# Reading a nanobody interface with a FeoA family protein

The target was a bacterial FeoA family protein, one of a group of small proteins associated with ferrous iron uptake. Its binding site combined a hydrophobic helical surface with a neighbouring strand.

Target sequence: MPLIFAEKGKSCFITDIQGRDKTKTFLSSLGFIPGNEVMVVSEVSGNLIVMVQGSRLAVDRNLATRIHVA

Starting binder, a nanobody (VHH) of 123 residues: QVQLVESGGGLVQAGGSLRLSCTASGRTVNDLAMAWFRQAPGKERDRVSAIGPGISVMWYHDSVKGRFTISRDNAKNTVYLQMNSLKPEDTAVYYCAALTDPGPFLGDNYDYWGQGTQVTVSS

Predicted structure:
Amino acid sequence: MPLIFAEKGKSCFITDIQGRDKTKTFLSSLGFIPGNEVMVVSEVSGNLIVMVQGSRLAVDRNLATRIHVA
Amino acid sequence: QVQLVESGGGLVQAGGSLRLSCTASGRTVNDLAMAWFRQAPGKERDRVSAIGPGISVMWYHDSVKGRFTISRDNAKNTVYLQMNSLKPEDTAVYYCAALTDPGPFLGDNYDYWGQGTQVTVSS
Repeated sequence: MPLIFAEKGKSCFITDIQGRDKTKTFLSSLGFIPGNEVMVVSEVSGNLIVMVQGSRLAVDRNLATRIHVA
Repeated sequence: QVQLVESGGGLVQAGGSLRLSCTASGRTVNDLAMAWFRQAPGKERDRVSAIGPGISVMWYHDSVKGRFTISRDNAKNTVYLQMNSLKPEDTAVYYCAALTDPGPFLGDNYDYWGQGTQVTVSS
């Protein structure tokens, strides 16, 4: 499912990052890789606040739709 | 080759707001990872906020989250730092920086740097 539907405060696993562009490569460099854990902490001003590989990042909501989890 | 010019610094009272601007030339800001750093006298330079290329991933230092917002205006080729609820400890020279390869976006080794703009927050 897209990351935007994930339950806040629960770790889930990345299954896929949609697209084949520089944005996907950039996300991968930050730890958005299939098999890695991610957790949605909150949502602020249209951005998802997520924890991935020990970093807290604000991800634009449109970009978060490209990150799939299980 | 990228050139960065900061503006918008100044003197403001605690609780006030400022917006810093960083206008780029040589490359479109949409293709760059960009960051704001700050350095107070006698301290190391710290990354304050960063924004990734394209549809963005943003990062904020814990000391500024909820108060500062980084954003990009592609039409003006400019990145902004909106600083609200300013505190005296925010006093520093603020530097804009850019990466053409965004992989080290969360690091401190950026390729291009502006000359800085002073922000002074009085109590």

Every structure and outcome here was a model's prediction, not an experimental finding. Residues are numbered sequentially along each chain, without an antibody numbering scheme.

The nanobody engaged the site mainly through two binding loops, CDR2 and CDR3. Both lay against a patch formed by target Phe26, Leu30 and Leu57, while binder Ser56 and Met58 made backbone hydrogen bonds with target Asp60 and Ala58, respectively. Each trial placed substitutions in the baseline, meaning the best binder so far, and was judged against it.

## 1. Pro53Glu

With Pro53Glu, the target was predicted to be held far more weakly. Binder Pro53, in CDR2, had rested against target Phe26, and the variant could not be placed reliably. A charged carboxylate was probably a poor replacement for a compact nonpolar ring beside an aromatic side chain. The starting design remained the baseline.

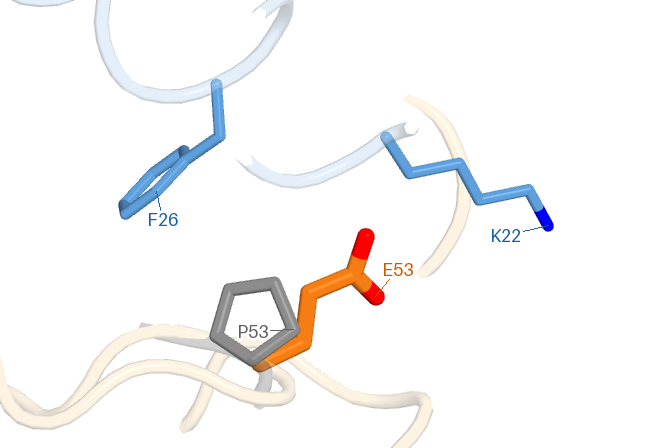
Pro53Glu overlaid on the baseline pose near target Lys22 and Phe26, with the old side chain gray, the new one orange and target residues blue. Each close-up shows one of several predicted models, with close polar atoms joined by dashes; the description keeps to bonds found in a majority of the models.

## 2. Ile55Arg + Met58Val + Leu106Tyr

Here Ile55Arg + Met58Val + Leu106Tyr sharply lowered predicted binding. Binder Ile55 had touched target Asp60 and Leu63, binder Met58 had paired with target Ala58, and binder Leu106 had covered target Leu30 and Leu57. No dependable pose emerged afterwards. Charge, branching near the backbone and aromatic bulk arrived together, so this trial alone could not apportion blame. All three were discarded.

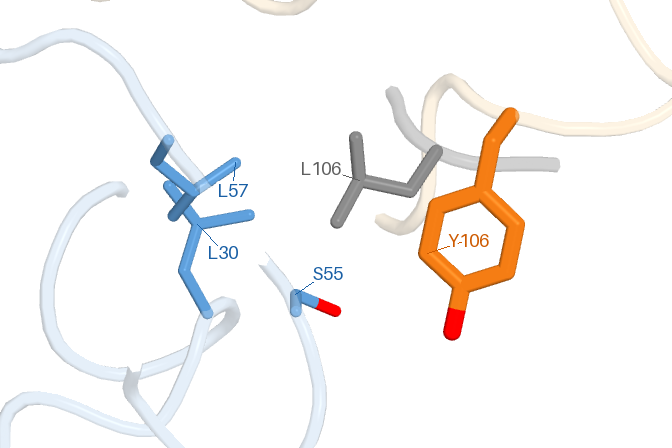
Leu106Tyr overlaid on the baseline pose beside target Leu30, Ser55 and Leu57.

## 3. Phe105Tyr

Per the model, binding after Phe105Tyr moved steeply downward from the baseline. Binder Phe105, in CDR3, had nestled against target Phe26 and Leu30, whereas the variant's placement was uncertain. Tyrosine adds only a hydroxyl, but burying that group without a hydrogen-bond partner is costly, which may explain the loss. Phenylalanine stayed.

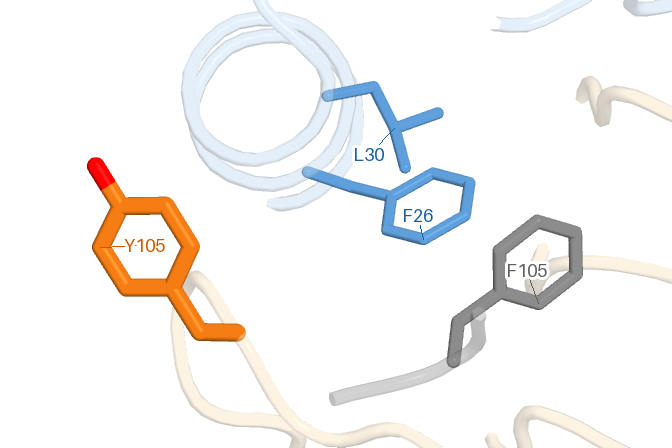
Phe105Tyr superimposed on the baseline pose with target Phe26 and Leu30.

## 4. Leu106Tyr

With Leu106Tyr alone, the modelled hold on the target was much weaker. The CDR3 leucine had met target Leu30 and Leu57, and no trustworthy arrangement was found for its replacement. A larger, rigid ring with a polar tip probably fitted badly among these aliphatic side chains. This rejected substitution could have sufficed for the loss in trial 2, although that did not clear its two companions.

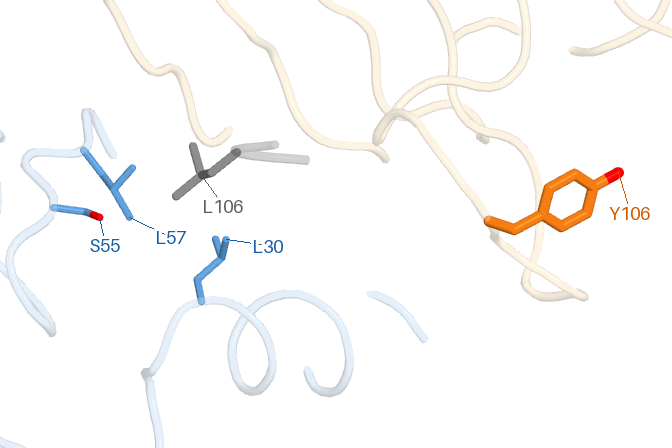
Leu106Tyr laid onto the baseline pose near target Leu30, Ser55 and Leu57.

## 5. Val57Tyr

Here Val57Tyr greatly reduced computed binding. Binder Val57 had occupied a central spot in CDR2, contacting target Phe26, Leu30 and Leu57. The variant gave no reliable complex. Tyrosine was plausibly too bulky for the space between helix and strand, and might have disturbed the backbone hydrogen bonds on either side. The baseline stood.

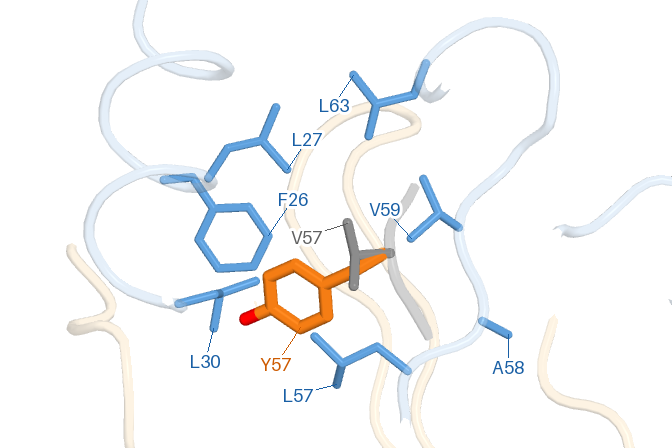
Val57Tyr overlaid on the baseline pose among target residues including Phe26, Leu30, Leu57 and Val59.

## 6. Pro53Arg

According to the model, binding after Pro53Arg fell far below the baseline. The proline's contact with target Phe26 again gave way to an uncertain pose. Since both charges had now fared badly, the sign of the charge was unlikely to be the issue. Loss of proline's compact packing or its backbone constraint fitted both results, and proline was retained.

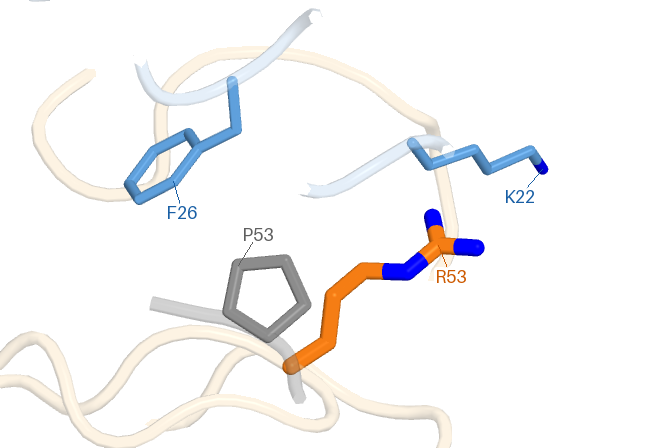
Pro53Arg beside target Lys22 and Phe26.

## 7. Pro53Val + Ser56Thr + Pro102Leu

With Pro53Val + Ser56Thr + Pro102Leu, the target was expected to be held far more loosely. Both binder prolines had leaned on target Phe26, and binder Ser56 had bonded to the backbone of target Asp60. The new contacts could not be established. Keeping the proline positions nonpolar was not enough in this combination, though no single substitution could be blamed. None was kept.

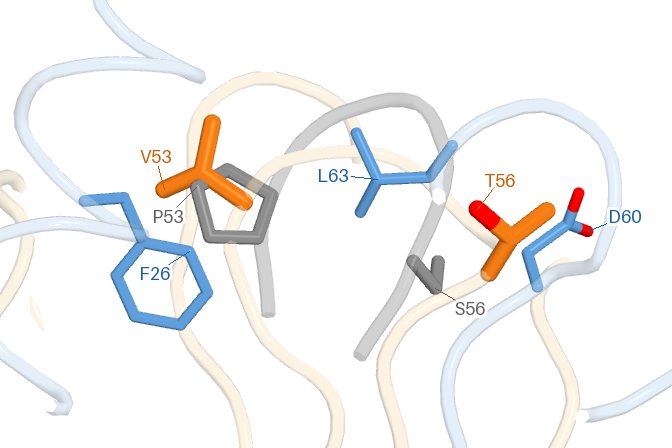
Ser56Thr and Pro53Val overlaid on the baseline pose with target Phe26, Asp60 and Leu63.

## 8. Ser56Val

Here Ser56Val lowered predicted binding, though less severely than the preceding substitutions. Serine's hydrogen bond to target Asp60 had used only backbone atoms, which valine also possesses, yet the variant lacked a convincing pose. A branched, nonpolar side chain may have been ill suited to a position next to a carboxylate. Serine stayed in the baseline.

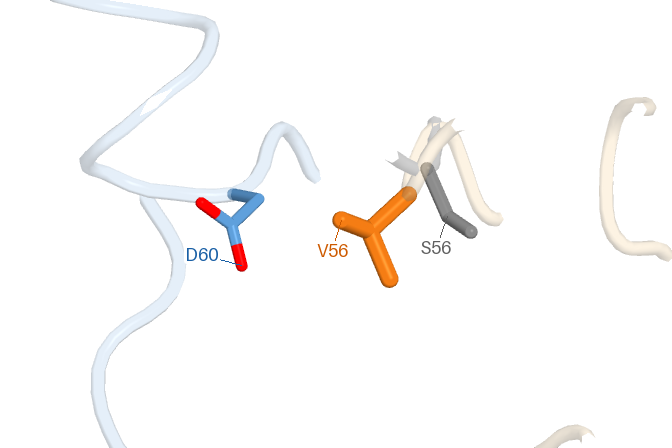
Ser56Val next to target Asp60.

## 9. Val57Thr

In the model, binding after Val57Thr moved sharply downward. Valine had fitted against target Phe26, Leu30 and Leu57, while the threonine variant could not be positioned with confidence. Threonine nearly matches valine in shape but swaps a methyl for a hydroxyl. The result therefore suggested that polarity was unwelcome here even without extra bulk, and the substitution was dropped.

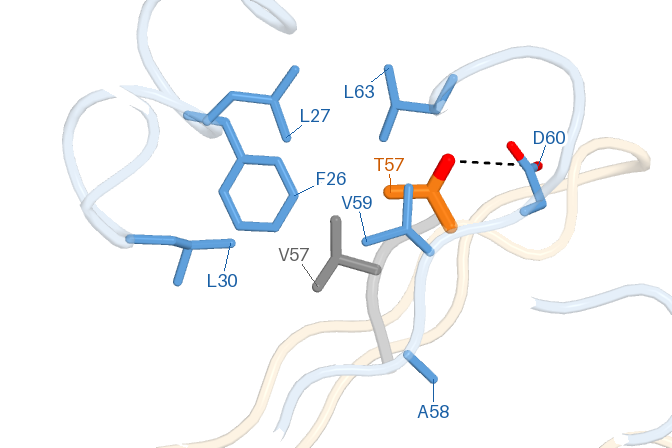
Val57Thr amid target residues including Phe26, Leu27, Leu30, Val59 and Leu63.

## 10. Gly103Ala

With Gly103Ala, the target was predicted to be held far more tightly. This CDR3 position only grazed target Ser29, both before and after, so the contacts did not explain the gain. Alanine allows fewer backbone conformations than glycine and may have steadied the loop carrying binder Pro102, Phe105 and Leu106. The variant became the baseline.

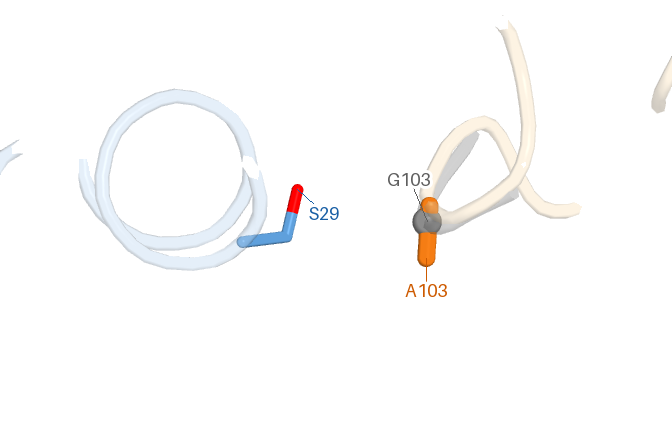
Gly103Ala near target Ser29.

## 11. Ala103Leu

Here Ala103Leu reduced modelled binding. Alanine had brushed target Ser29, and leucine also reached target Thr25, but touched both only lightly. The longer side chain apparently found no pocket along this polar edge to reward its hydrophobic bulk. Alanine was retained.

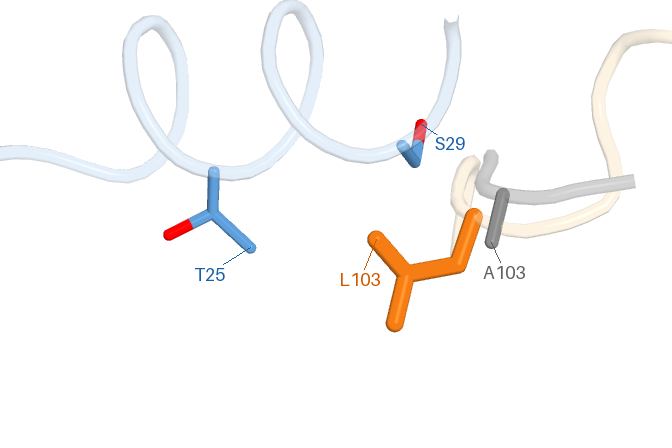
Ala103Leu with target Thr25 and Ser29.

## 12. Asp31Glu + Ile55Leu + Ala103Leu

Per the model, binding after Asp31Glu + Ile55Leu + Ala103Leu stayed about level with the baseline. Binder position 31, in CDR1, had no consistent target contact with either side chain. Binder Leu55 kept isoleucine's contact with target Leu63 but lost the one with Asp60, and binder Leu103 again skimmed target Thr25 and Ser29.

Because Ala103Leu alone had been unfavourable, the other substitutions seemed to compensate, although the contacts did not show how. The baseline was unchanged.

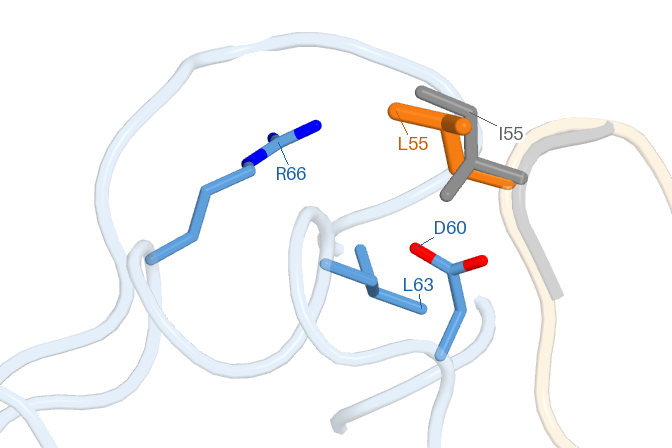
Ile55Leu beside target Asp60, Leu63 and Arg66.

## 13. Pro104Gly

With Pro104Gly, the computed hold on the target was tighter. Neither residue made a lasting contact with the target, so the interface offered no direct explanation. Glycine may have let CDR3 adopt a turn that proline restricted. Set beside trial 10, this suggested that the exact location of flexibility mattered. Gly104 joined Ala103 in the baseline.

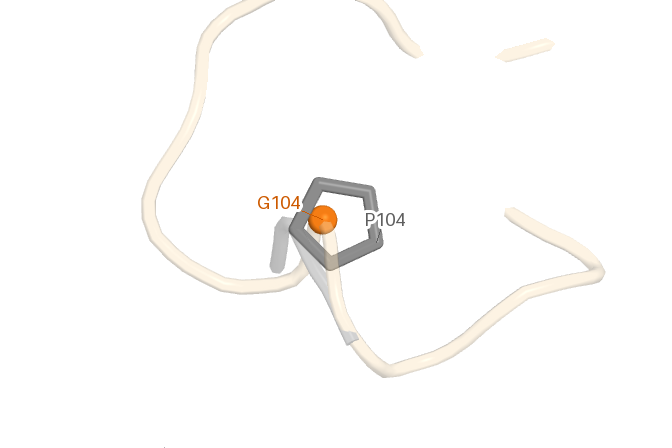
Pro104Gly, with no target residue near enough to be drawn.

## 14. Ile55Val + Ser56Asn + Val57Leu

Here Ile55Val + Ser56Asn + Val57Leu raised predicted binding. Binder position 55 exchanged its contacts with target Asp60 and Leu63 for Thr23 and Phe26. Binder Asn56 preserved the backbone bond to target Asp60 and added packing and a further hydrogen bond, as suits an amide beside a carboxylate.

Binder Leu57 still touched target Phe26, Leu30 and Leu57, and now reached Phe32, Val59 and Leu63 as well. It plausibly filled the hollow without tyrosine's bulk or threonine's polarity. Meanwhile, binder Leu106 lost contact with target Leu57. The gain could be credited only to the combination, and all three substitutions entered the baseline.

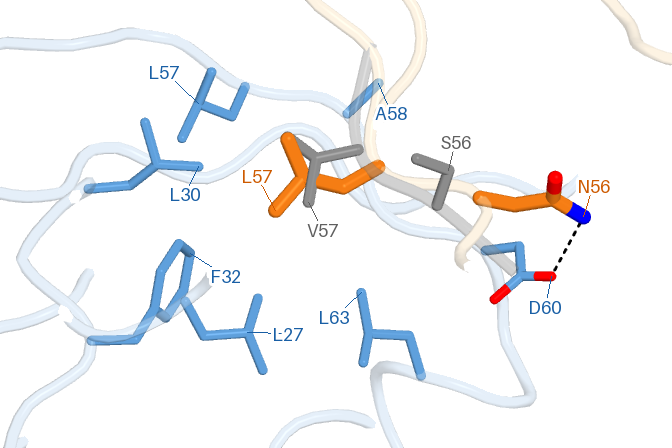
Val57Leu and Ser56Asn with target residues including Leu30, Phe32, Leu57, Asp60 and Leu63.

## 15. Asn56Tyr

According to the model, binding after Asn56Tyr moved downward. Tyrosine kept the backbone bond and the packing with target Asp60, but the additional hydrogen bond disappeared. Together with trial 8, this suggested a preference for a small polar side chain here. Asparagine stayed.

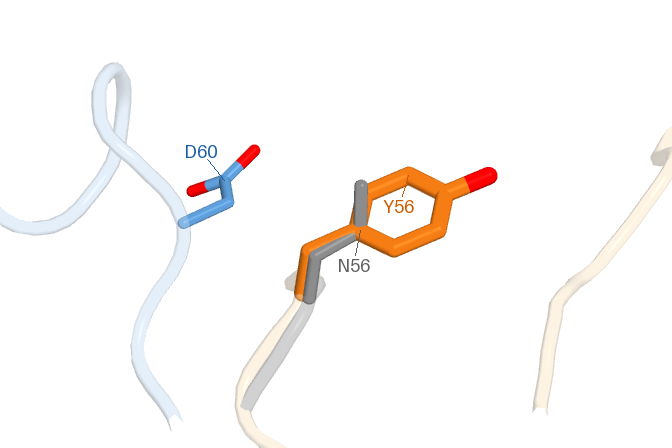
Asn56Tyr beside target Asp60.

## 16. Leu106Arg

With Leu106Arg, the target was expected to be held much more weakly. Binder Leu106 had still rested on target Leu30, and the variant had no reliable placement. Arginine, like tyrosine earlier, probably brought too much size and polarity to this nonpolar surface. Leucine was kept.

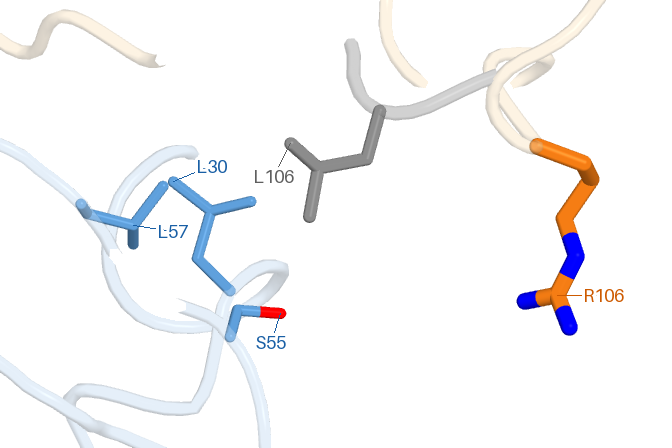
Leu106Arg overlaid on the baseline pose near target Leu30, Ser55 and Leu57.

## What the predictions favoured

The best design came from trial 14 and carried Ile55Val + Ser56Asn + Val57Leu + Gly103Ala + Pro104Gly. It was predicted to bind far better than the starting nanobody, with a confidently modelled interface.

Final sequence: QVQLVESGGGLVQAGGSLRLSCTASGRTVNDLAMAWFRQAPGKERDRVSAIGPGVNLMWYHDSVKGRFTISRDNAKNTVYLQMNSLKPEDTAVYYCAALTDPAGFLGDNYDYWGQGTQVTVSS

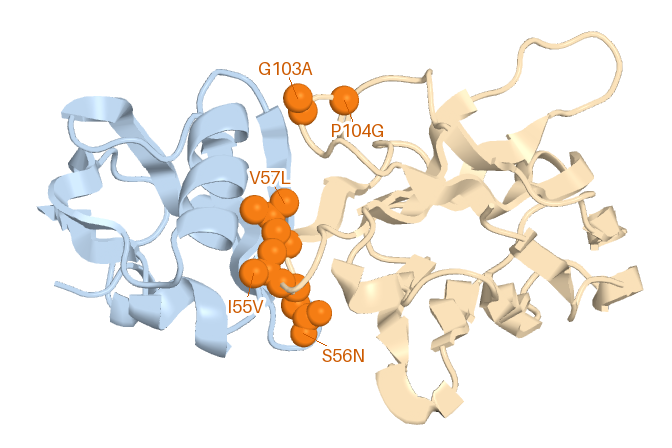
The whole final complex, with the target pale blue, the binder pale orange and side chains that differ from the start as orange spheres.

The predictions favoured nonpolar coverage of target Phe26, Leu30 and their neighbours. On the binder, this meant proline at 53, phenylalanine at 105 and aliphatic side chains at 57 and 106, both leucine in the best design. Binder Val55, Trp59 and Pro102 completed the patch, though none was tested alone.

Along the target strand, the favoured design kept backbone bonds from binder positions 56 and 58, with a small hydrogen-bond donor, asparagine, facing target Asp60. In CDR3, alanine at 103 and glycine at 104 were preferred despite little or no contact. The predictions argued against charge at binder position 53, valine or tyrosine at 56, hydroxyl-bearing side chains at 57 and 105, leucine alone at 103, and large polar or charged residues at 106.